# Side-chain substitutions in a minibinder against a PqqD family chaperone

The site on this lasso peptide biosynthesis PqqD family chaperone posed a mixed chemical problem: a binder had to accommodate exposed strand backbone, nonpolar patches on helices and strands, and charges of both signs. Variants of a 92-residue minibinder were compared at this site, each built on the best design so far, termed the current lead.

Target sequence: MALHLRPDASTTDTEYGTVLLDEATGRYWQLNATASLALRTLLAGGTVDQAADALTEGYAVDAERARADVERLLTGMRAAKVVRG

Starting binder sequence: MDFTEFRTVEEPERVPARDPDREIVLQEVEDEDGRYHLLALVARRDASGRFILVARLHLDATGRRVSASELSDDARAAAERFADERGLRLRR

Here is the predicted structure of the unmutated complex.
């Protein structure tokens, strides 16, 4: 199932990553470069494995850690209620 | 990998932009250490009603720019007023 931002959430790129705003609540998140890449990959329709692969290709992180980080990001975004899928 | 939440400490102030398709949102947010930051956000809504950020200014508790994009004159003036009310001086 593909991941989507909820309607009141939006993202924009920054010098260091991505910012996410939930307009309905006024909550604001800063994602660093690796979180930004993982989220962009998932929102583009990528799988957890594809996002983890992108991290291992772009940063000094092994595959097991990359996958765990993507799962943690997903869990956090879902818990914050800014995504669905 | 990190994603950091800033919580709104009071209801955001919304100010009409000169561009009728945009709005200016001013808010004070709290970081994990309990320090207050100021945000000035410029947004528009797309055809589906989705909120789209087009510009921002983020000041930390000392008034230093954490991040910024170019603001229109009206958004910058609103941000300066909002910061001044809170004892911060905005610099470009």
């Amino acid at each position: 199932m593909a991941l989507h931002l909820r309607p009141d959430a939006s993202t924009t790129d920054t010098e260091y990553g991505t910012v996410l705003l939930d307009e309905a609540t006024g909550r604001y998140w800063q994602l660093n470069a690796t979180a930004s890449l993982a989220l962009r990959t998932l929102l583009a329709g990528g799988t957890v494995d594809q996002a983890a692969d992108a991290l291992t290709e772009g940063y000094a992180v092994d595959a097991e850690r990359a996958r765990a980080d993507v799962e943690r990001l997903l869990t956090g975004m879902r818990a914050a209620k800014v995504v669905r899928g | 990998m990190d994603f950091t939440e800033f919580r709104t400490v009071e209801e955001p102030e919304r100010v009409p932009a000169r561009d009728p398709d945009r709005e200016i949102v001013l808010q004070e947010v709290e970081d994990e250490d309990g320090r207050y930051h100021l945000l000035a956000l410029v947004a528009r809504r797309d055809a589906s009603g989705r909120f789209i950020l087009v510009a921002r200014l983020h000041l930390d508790a000392t008034g230093r720019r954490v991040s910024a994009s170019e603001l229109s004159d009206d958004a910058r003036a609103a941000a300066e007023r909002f910061a001044d009310e809170r004892g911060l001086r905005l610099r470009r």

All structures and outcomes were predicted computationally and were not tested by experiment. Residues of the chaperone are marked "target" throughout, and all others belong to the binder.

## Round 1: R45->K

R45->K, in strand 4, was inferior to the starting design by the score. R45 had formed a salt bridge with target E23, whereas the lysine variant could not be placed reliably. Since the charge was preserved, arginine's reach or its broad guanidinium group probably mattered.

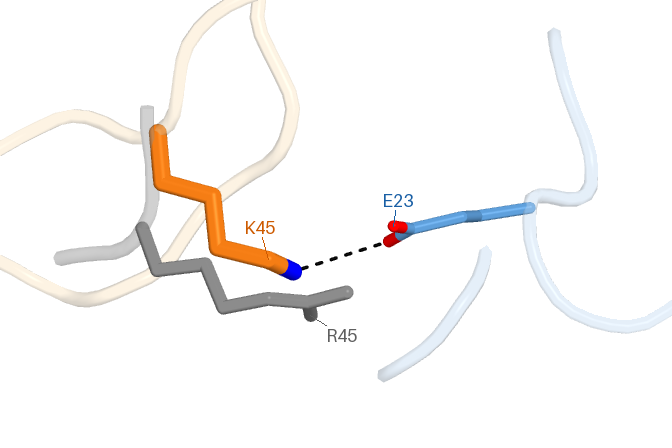
R45->K beside target E23, with the old side chain in gray, the new one in orange and the target residue in blue. Dashes in these pictures mark polar contacts in a single prediction; the text goes by what most predictions agree on, which may be fewer bonds.

## Round 2: F6->M

F6->M, in strand 1, left the score essentially unchanged and was not retained. Like phenylalanine, methionine lay against target Y28 and Q30 and kept the main-chain hydrogen bond to target Y28. A flexible nonpolar chain apparently could stand in for the ring.

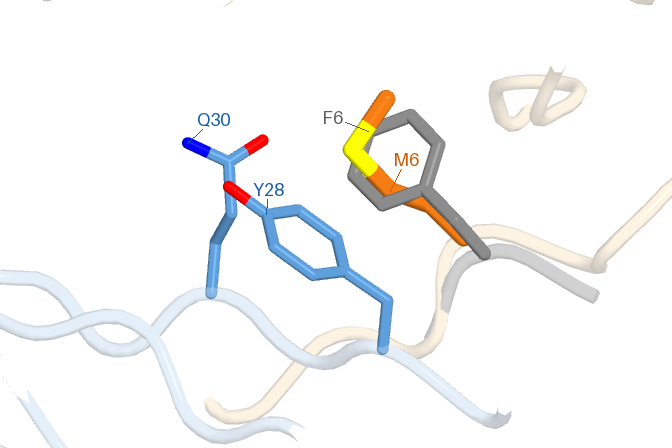
F6->M with target Y28 and Q30.

## Round 3: R45->Y

A predicted loss followed R45->Y. The model found no dependable binding mode, and a neutral phenol could not have reproduced the salt bridge to target E23. Together with round 1, this suggested a need for both the charge and the shape of arginine.

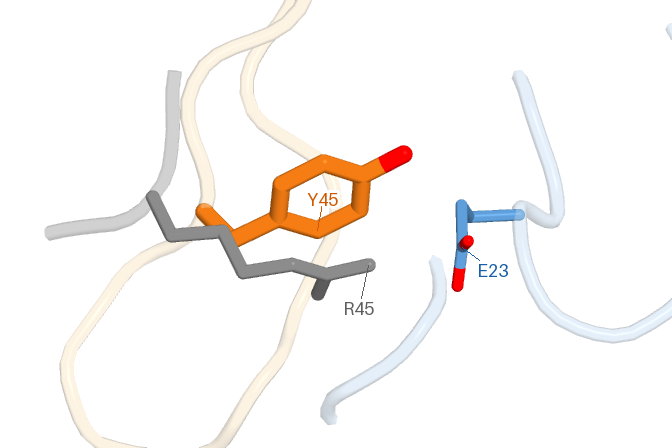
R45->Y near target E23, with the variant overlaid on the earlier pose.

## Round 4: M1->E

M1->E, in the N-terminal loop, gave a predicted loss. Methionine had nestled among the target's helical residues T34, A35, D69 and L73, but the variant's placement was uncertain. A carboxylate was probably ill suited to a partly nonpolar pocket bordered by an aspartate.

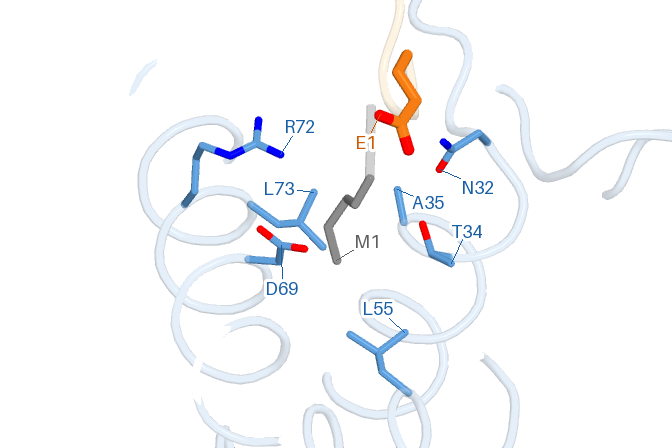
M1->E overlaid on the earlier pose, with target N32, T34, A35, L55, D69, R72 and L73.

## Round 5: F6->I

By the score, F6->I was inferior, and the starting design remained the current lead. F6 had covered target Y28 and Q30, while isoleucine yielded no well-defined complex. Because methionine was tolerated, the likely difficulty was isoleucine's shorter, beta-branched shape.

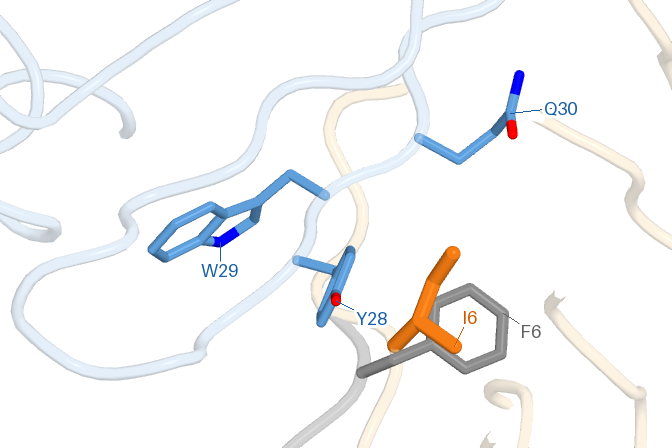
F6->I with target Y28, W29 and Q30.

## Round 6: V29->L

V29->L, in strand 3, produced a predicted gain and became the current lead. Valine had made no consistent contact, whereas leucine, one carbon longer, reached the ring of target Y28. This added nonpolar packing apparently outweighed the loss of F3's contact with target M77 and of T8's hydrogen bond to the backbone of target G26.

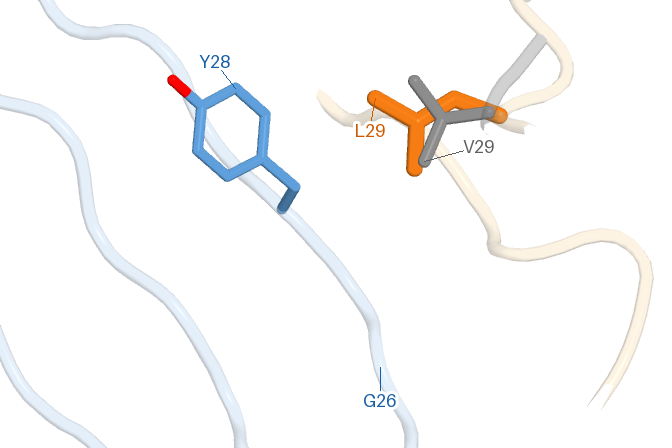
V29->L with target G26 and Y28.

## Round 7: F3->W

F3->W, in strand 1, was superior by the score and was carried forward. Both rings contacted target L31, R72 and L73, but tryptophan exchanged target W29 and G76 for target M77. The larger indole may have better filled the space between the target's strand and helix. A like-charge approach between binder E23 and target E23 also disappeared in this model.

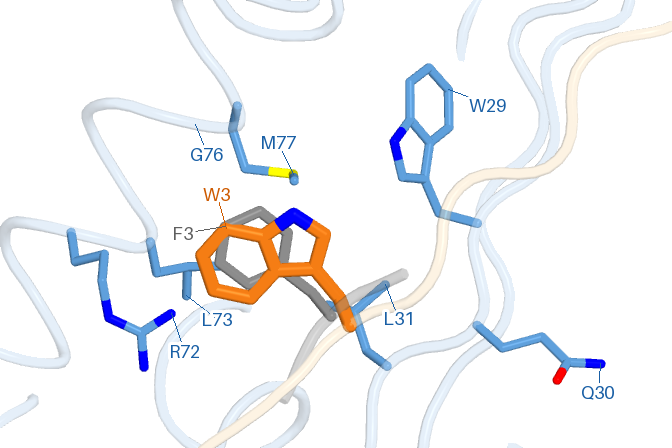
F3->W among target W29, Q30, L31, R72, L73, G76 and M77.

## Round 8: V66->H and S67->L

Together, V66->H and S67->L in strand 6 brought a predicted loss. V66 had grazed target Q30, and S67 had grazed target T14 and Q30, but neither replacement held a contact. R56 gained interactions with target V19 and Y28, while Q27 lost its packing against target G26. These mixed changes did not clearly explain the result.

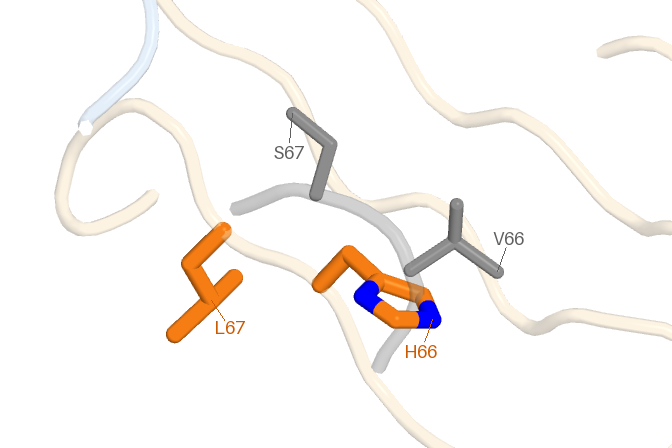
V66->H and S67->L, with the old binder overlaid on the new pose and no target residue near enough to draw.

## Round 9: F51->W

F51->W, in strand 5, was far inferior by the score. Phenylalanine had rested on target L21 and E23, with its backbone hydrogen-bonded to target S10. The tryptophan variant had no trustworthy pose, suggesting that this site, unlike position 3, could not accommodate an indole.

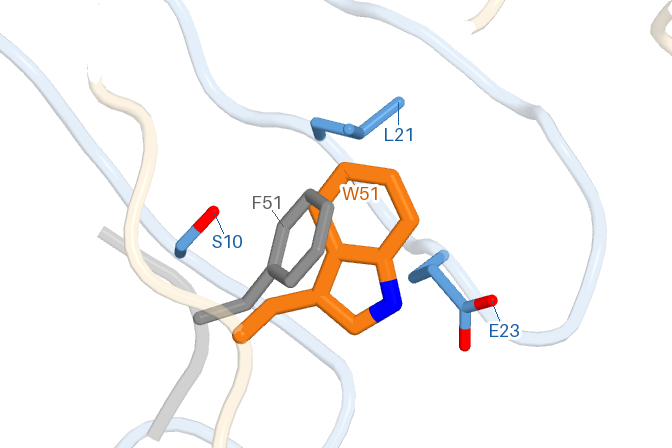
F51->W with target S10, L21 and E23.

## Round 10: E5->L

A large predicted loss accompanied E5->L in strand 1. Glutamate had paired with target R27 while lying against target W29, and without it the binder's position was unresolved. Leucine offered nonpolar surface but no charge, so removal of the salt bridge was the probable cause.

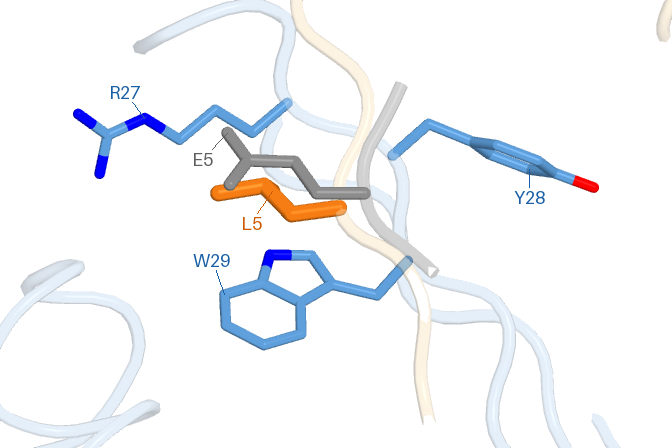
E5->L with target R27, Y28 and W29.

## Round 11: M1->N and P12->N

The loop substitutions M1->N and P12->N were jointly far inferior by the score. M1 had occupied the pocket lined by target T34, A35, L55, D69 and L73, while P12 only brushed target G26. No reliable complex emerged. A short amide plausibly filled the pocket poorly, consistent with round 4, although losing proline's rigidity may also have contributed.

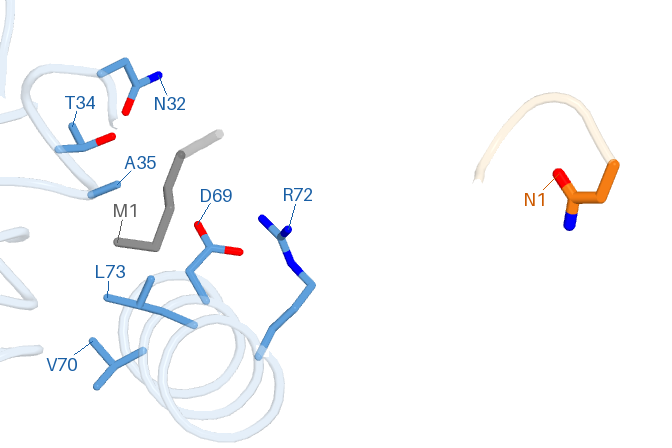
M1->N overlaid on the earlier pose, with target N32, T34, A35, D69, V70, R72 and L73.

## Round 12: M1->Q and F6->S

Combining M1->Q with F6->S caused a large predicted loss. The original residues had packed into the helical pocket and against target Y28 and Q30, respectively, and the variant could not be positioned with confidence. Glutamine is close to methionine in length but polar, and serine is far smaller than phenylalanine, so either could have been responsible.

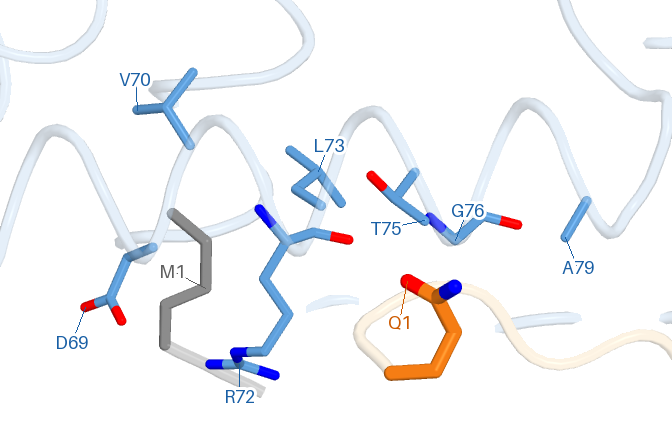
M1->Q overlaid on the earlier pose, with target D69, V70, R72, L73, T75, G76 and A79.

## Round 13: L41->A

L41->A, in strand 4, was superior by the score and became the current lead. Leucine had pressed against target L21, which alanine only skimmed, and neighboring L39 now packed there. Removing bulk may have let the surfaces settle differently. Farther away, M1 traded target L55 for target A38 and gained a backbone hydrogen bond to target D69, while W3 lost target M77.

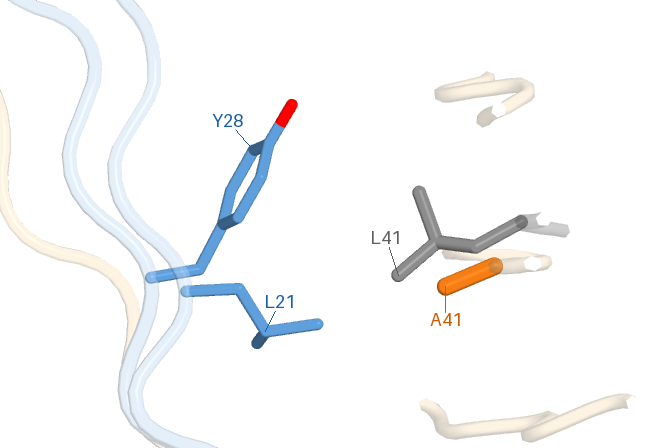
L41->A with target L21 and Y28.

## Round 14: G49->W

G49->W, in strand 5, resulted in a large predicted loss. Glycine had lightly touched target P7, whereas tryptophan found no stable partner. R50's hydrogen bond to the backbone of target L5 vanished, as did L39's packing on target L21. The bulky residue may have disturbed a local conformation that glycine allowed.

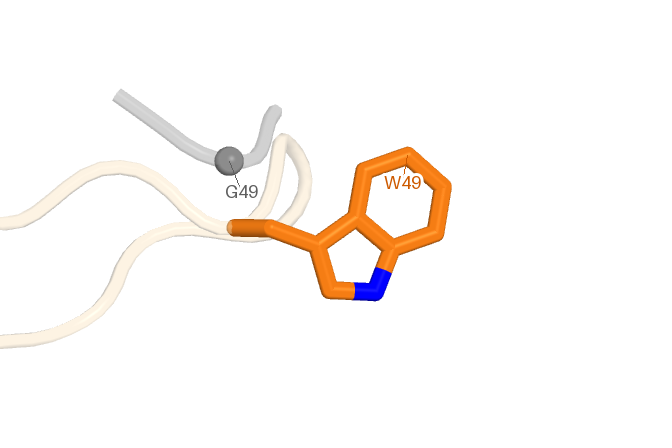
G49->W, with the old binder overlaid on the new pose and no target residue near enough to draw.

## Round 15: Q27->Y and L39->V

The pairing of Q27->Y in strand 3 with L39->V in strand 4 was far inferior by the score. Tyrosine packed against target L21 and G26 but gave up glutamine's hydrogen bond to the backbone of target G26. Valine kept contact with target Y28 but fell short of target L21. The new ring apparently did not compensate, though the two effects were not separated.

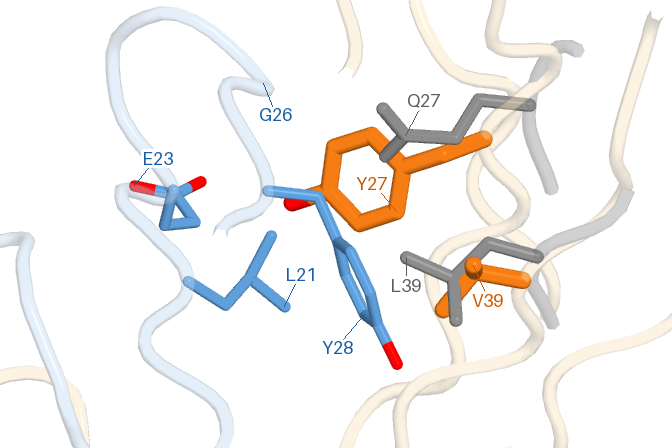
Q27->Y and L39->V with target L21, E23, G26 and Y28.

## Round 16: D2->R and I52->Y

D2->R in the N-terminal loop and I52->Y in strand 5 gave a predicted gain, and both entered the current lead. Position 2 kept its backbone hydrogen bonds to target N32, and position 52 still only grazed target S10. Elsewhere, R56 gained target V19, while M1 lost target A38 and its hydrogen bond to target D69. The contacts neither explained the gain nor singled out one substitution.

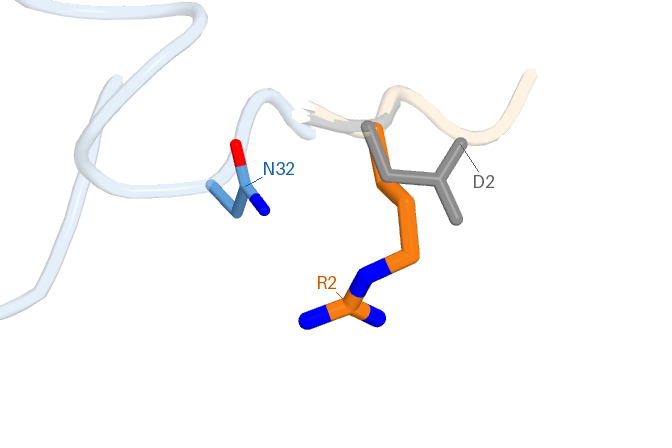
D2->R with target N32.

## Round 17: F51->Q and Y52->D

With F51->Q and Y52->D, the design was far inferior by the score. F51 had spanned target D8, A9, S10, L21 and E23 and paired its backbone with target P7, whereas glutamine offered only a hydrogen bond to target E23. Position 52 stayed marginal. The salt bridge from R45 to target E23 and the backbone hydrogen bond from L53 to target S10 also broke, suggesting that the pair loosened this whole region.

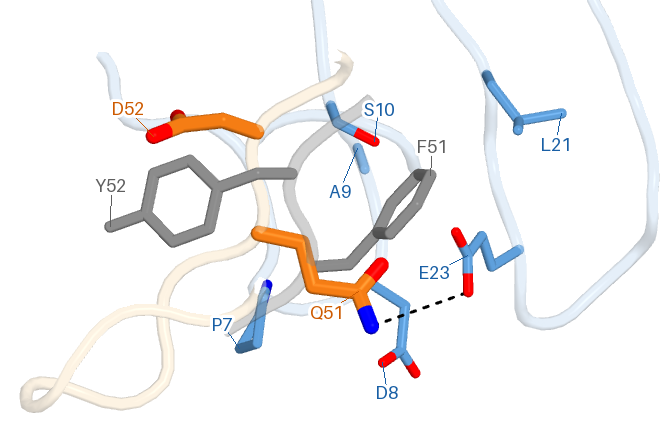
F51->Q and Y52->D with target P7, D8, A9, S10, L21 and E23.

## Round 18: R2->E and W3->F

R2->E with W3->F led to a large predicted loss. Position 2 retained its backbone bonds to target N32, and position 3 still met target L31, R72 and L73, so the contacts gave little explanation. Round 7 implicated the smaller ring, and restoring a negative charge at position 2 may have added to the cost.

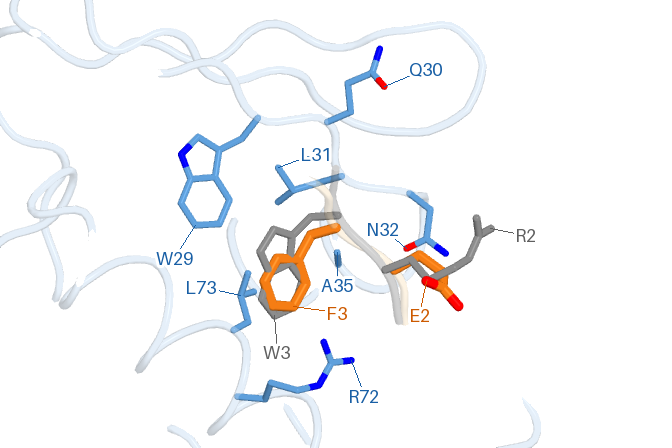
R2->E and W3->F with target W29, Q30, L31, N32, A35, R72 and L73.

## Round 19: E5->F and G49->N

E5->F with G49->N was far inferior to the current lead by the score. Phenylalanine lay against target R27 and W29 but could not form the salt bridge. Asparagine lost glycine's light contact with target P7, and hydrogen bonds from R50 and F51 to the target backbone disappeared. Different single substitutions at these positions had each given large predicted losses, so both changes may have contributed.

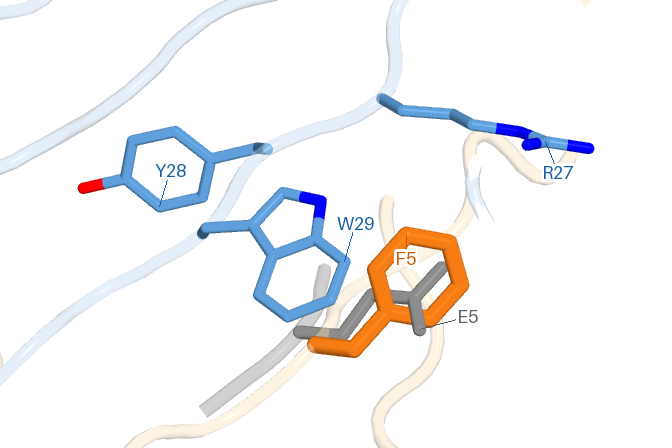
E5->F with target R27, Y28 and W29.

## The final design and the target's preferences

The best design carried V29->L, F3->W, L41->A, D2->R and I52->Y. It was far superior to the start by the score, and its interface was predicted with confidence.

Final binder sequence: MRWTEFRTVEEPERVPARDPDREIVLQELEDEDGRYHLLAAVARRDASGRFYLVARLHLDATGRRVSASELSDDARAAAERFADERGLRLRR

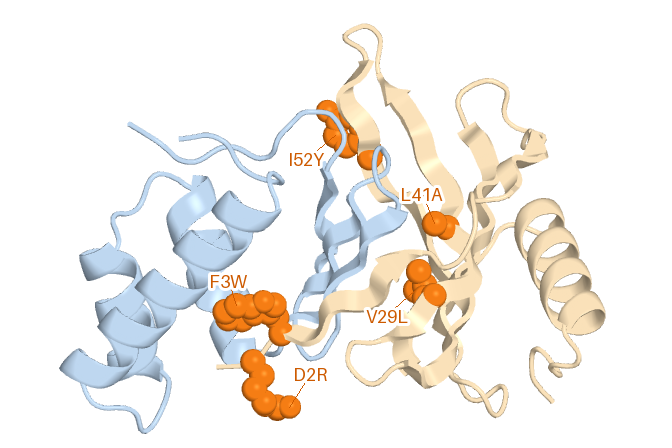
The final complex, with the target in pale blue, the binder in pale orange and side chains that differ from the start as orange spheres.

The predictions favored a binder whose positions 2, 4 and 6 paired through the backbone with target N32, Q30 and Y28. Along this segment, they preferred methionine at position 1 in the helical pocket, tryptophan at 3 against target L31, R72 and L73, glutamate at 5 opposite target R27, and phenylalanine or methionine at 6.

Over target L21 and Y28, the favored arrangement was leucine at positions 29 and 39 beside a small residue at 41, with Q27 bonded to the backbone of target G26. Nearby, it was arginine at 45 facing target D8 and E23, glycine at 49 and phenylalanine at 51. Support for Q27 and L39, as for R2 and Y52, came only from paired substitutions.

The predictions disfavored polar replacements at positions 1 and 51, loss of the acid at 5, and added bulk at 49 or 51. Even conservative exchanges, such as lysine at 45 or isoleucine at 6, gave predicted losses, so this target appeared to require the shape of a side chain as well as its chemical class.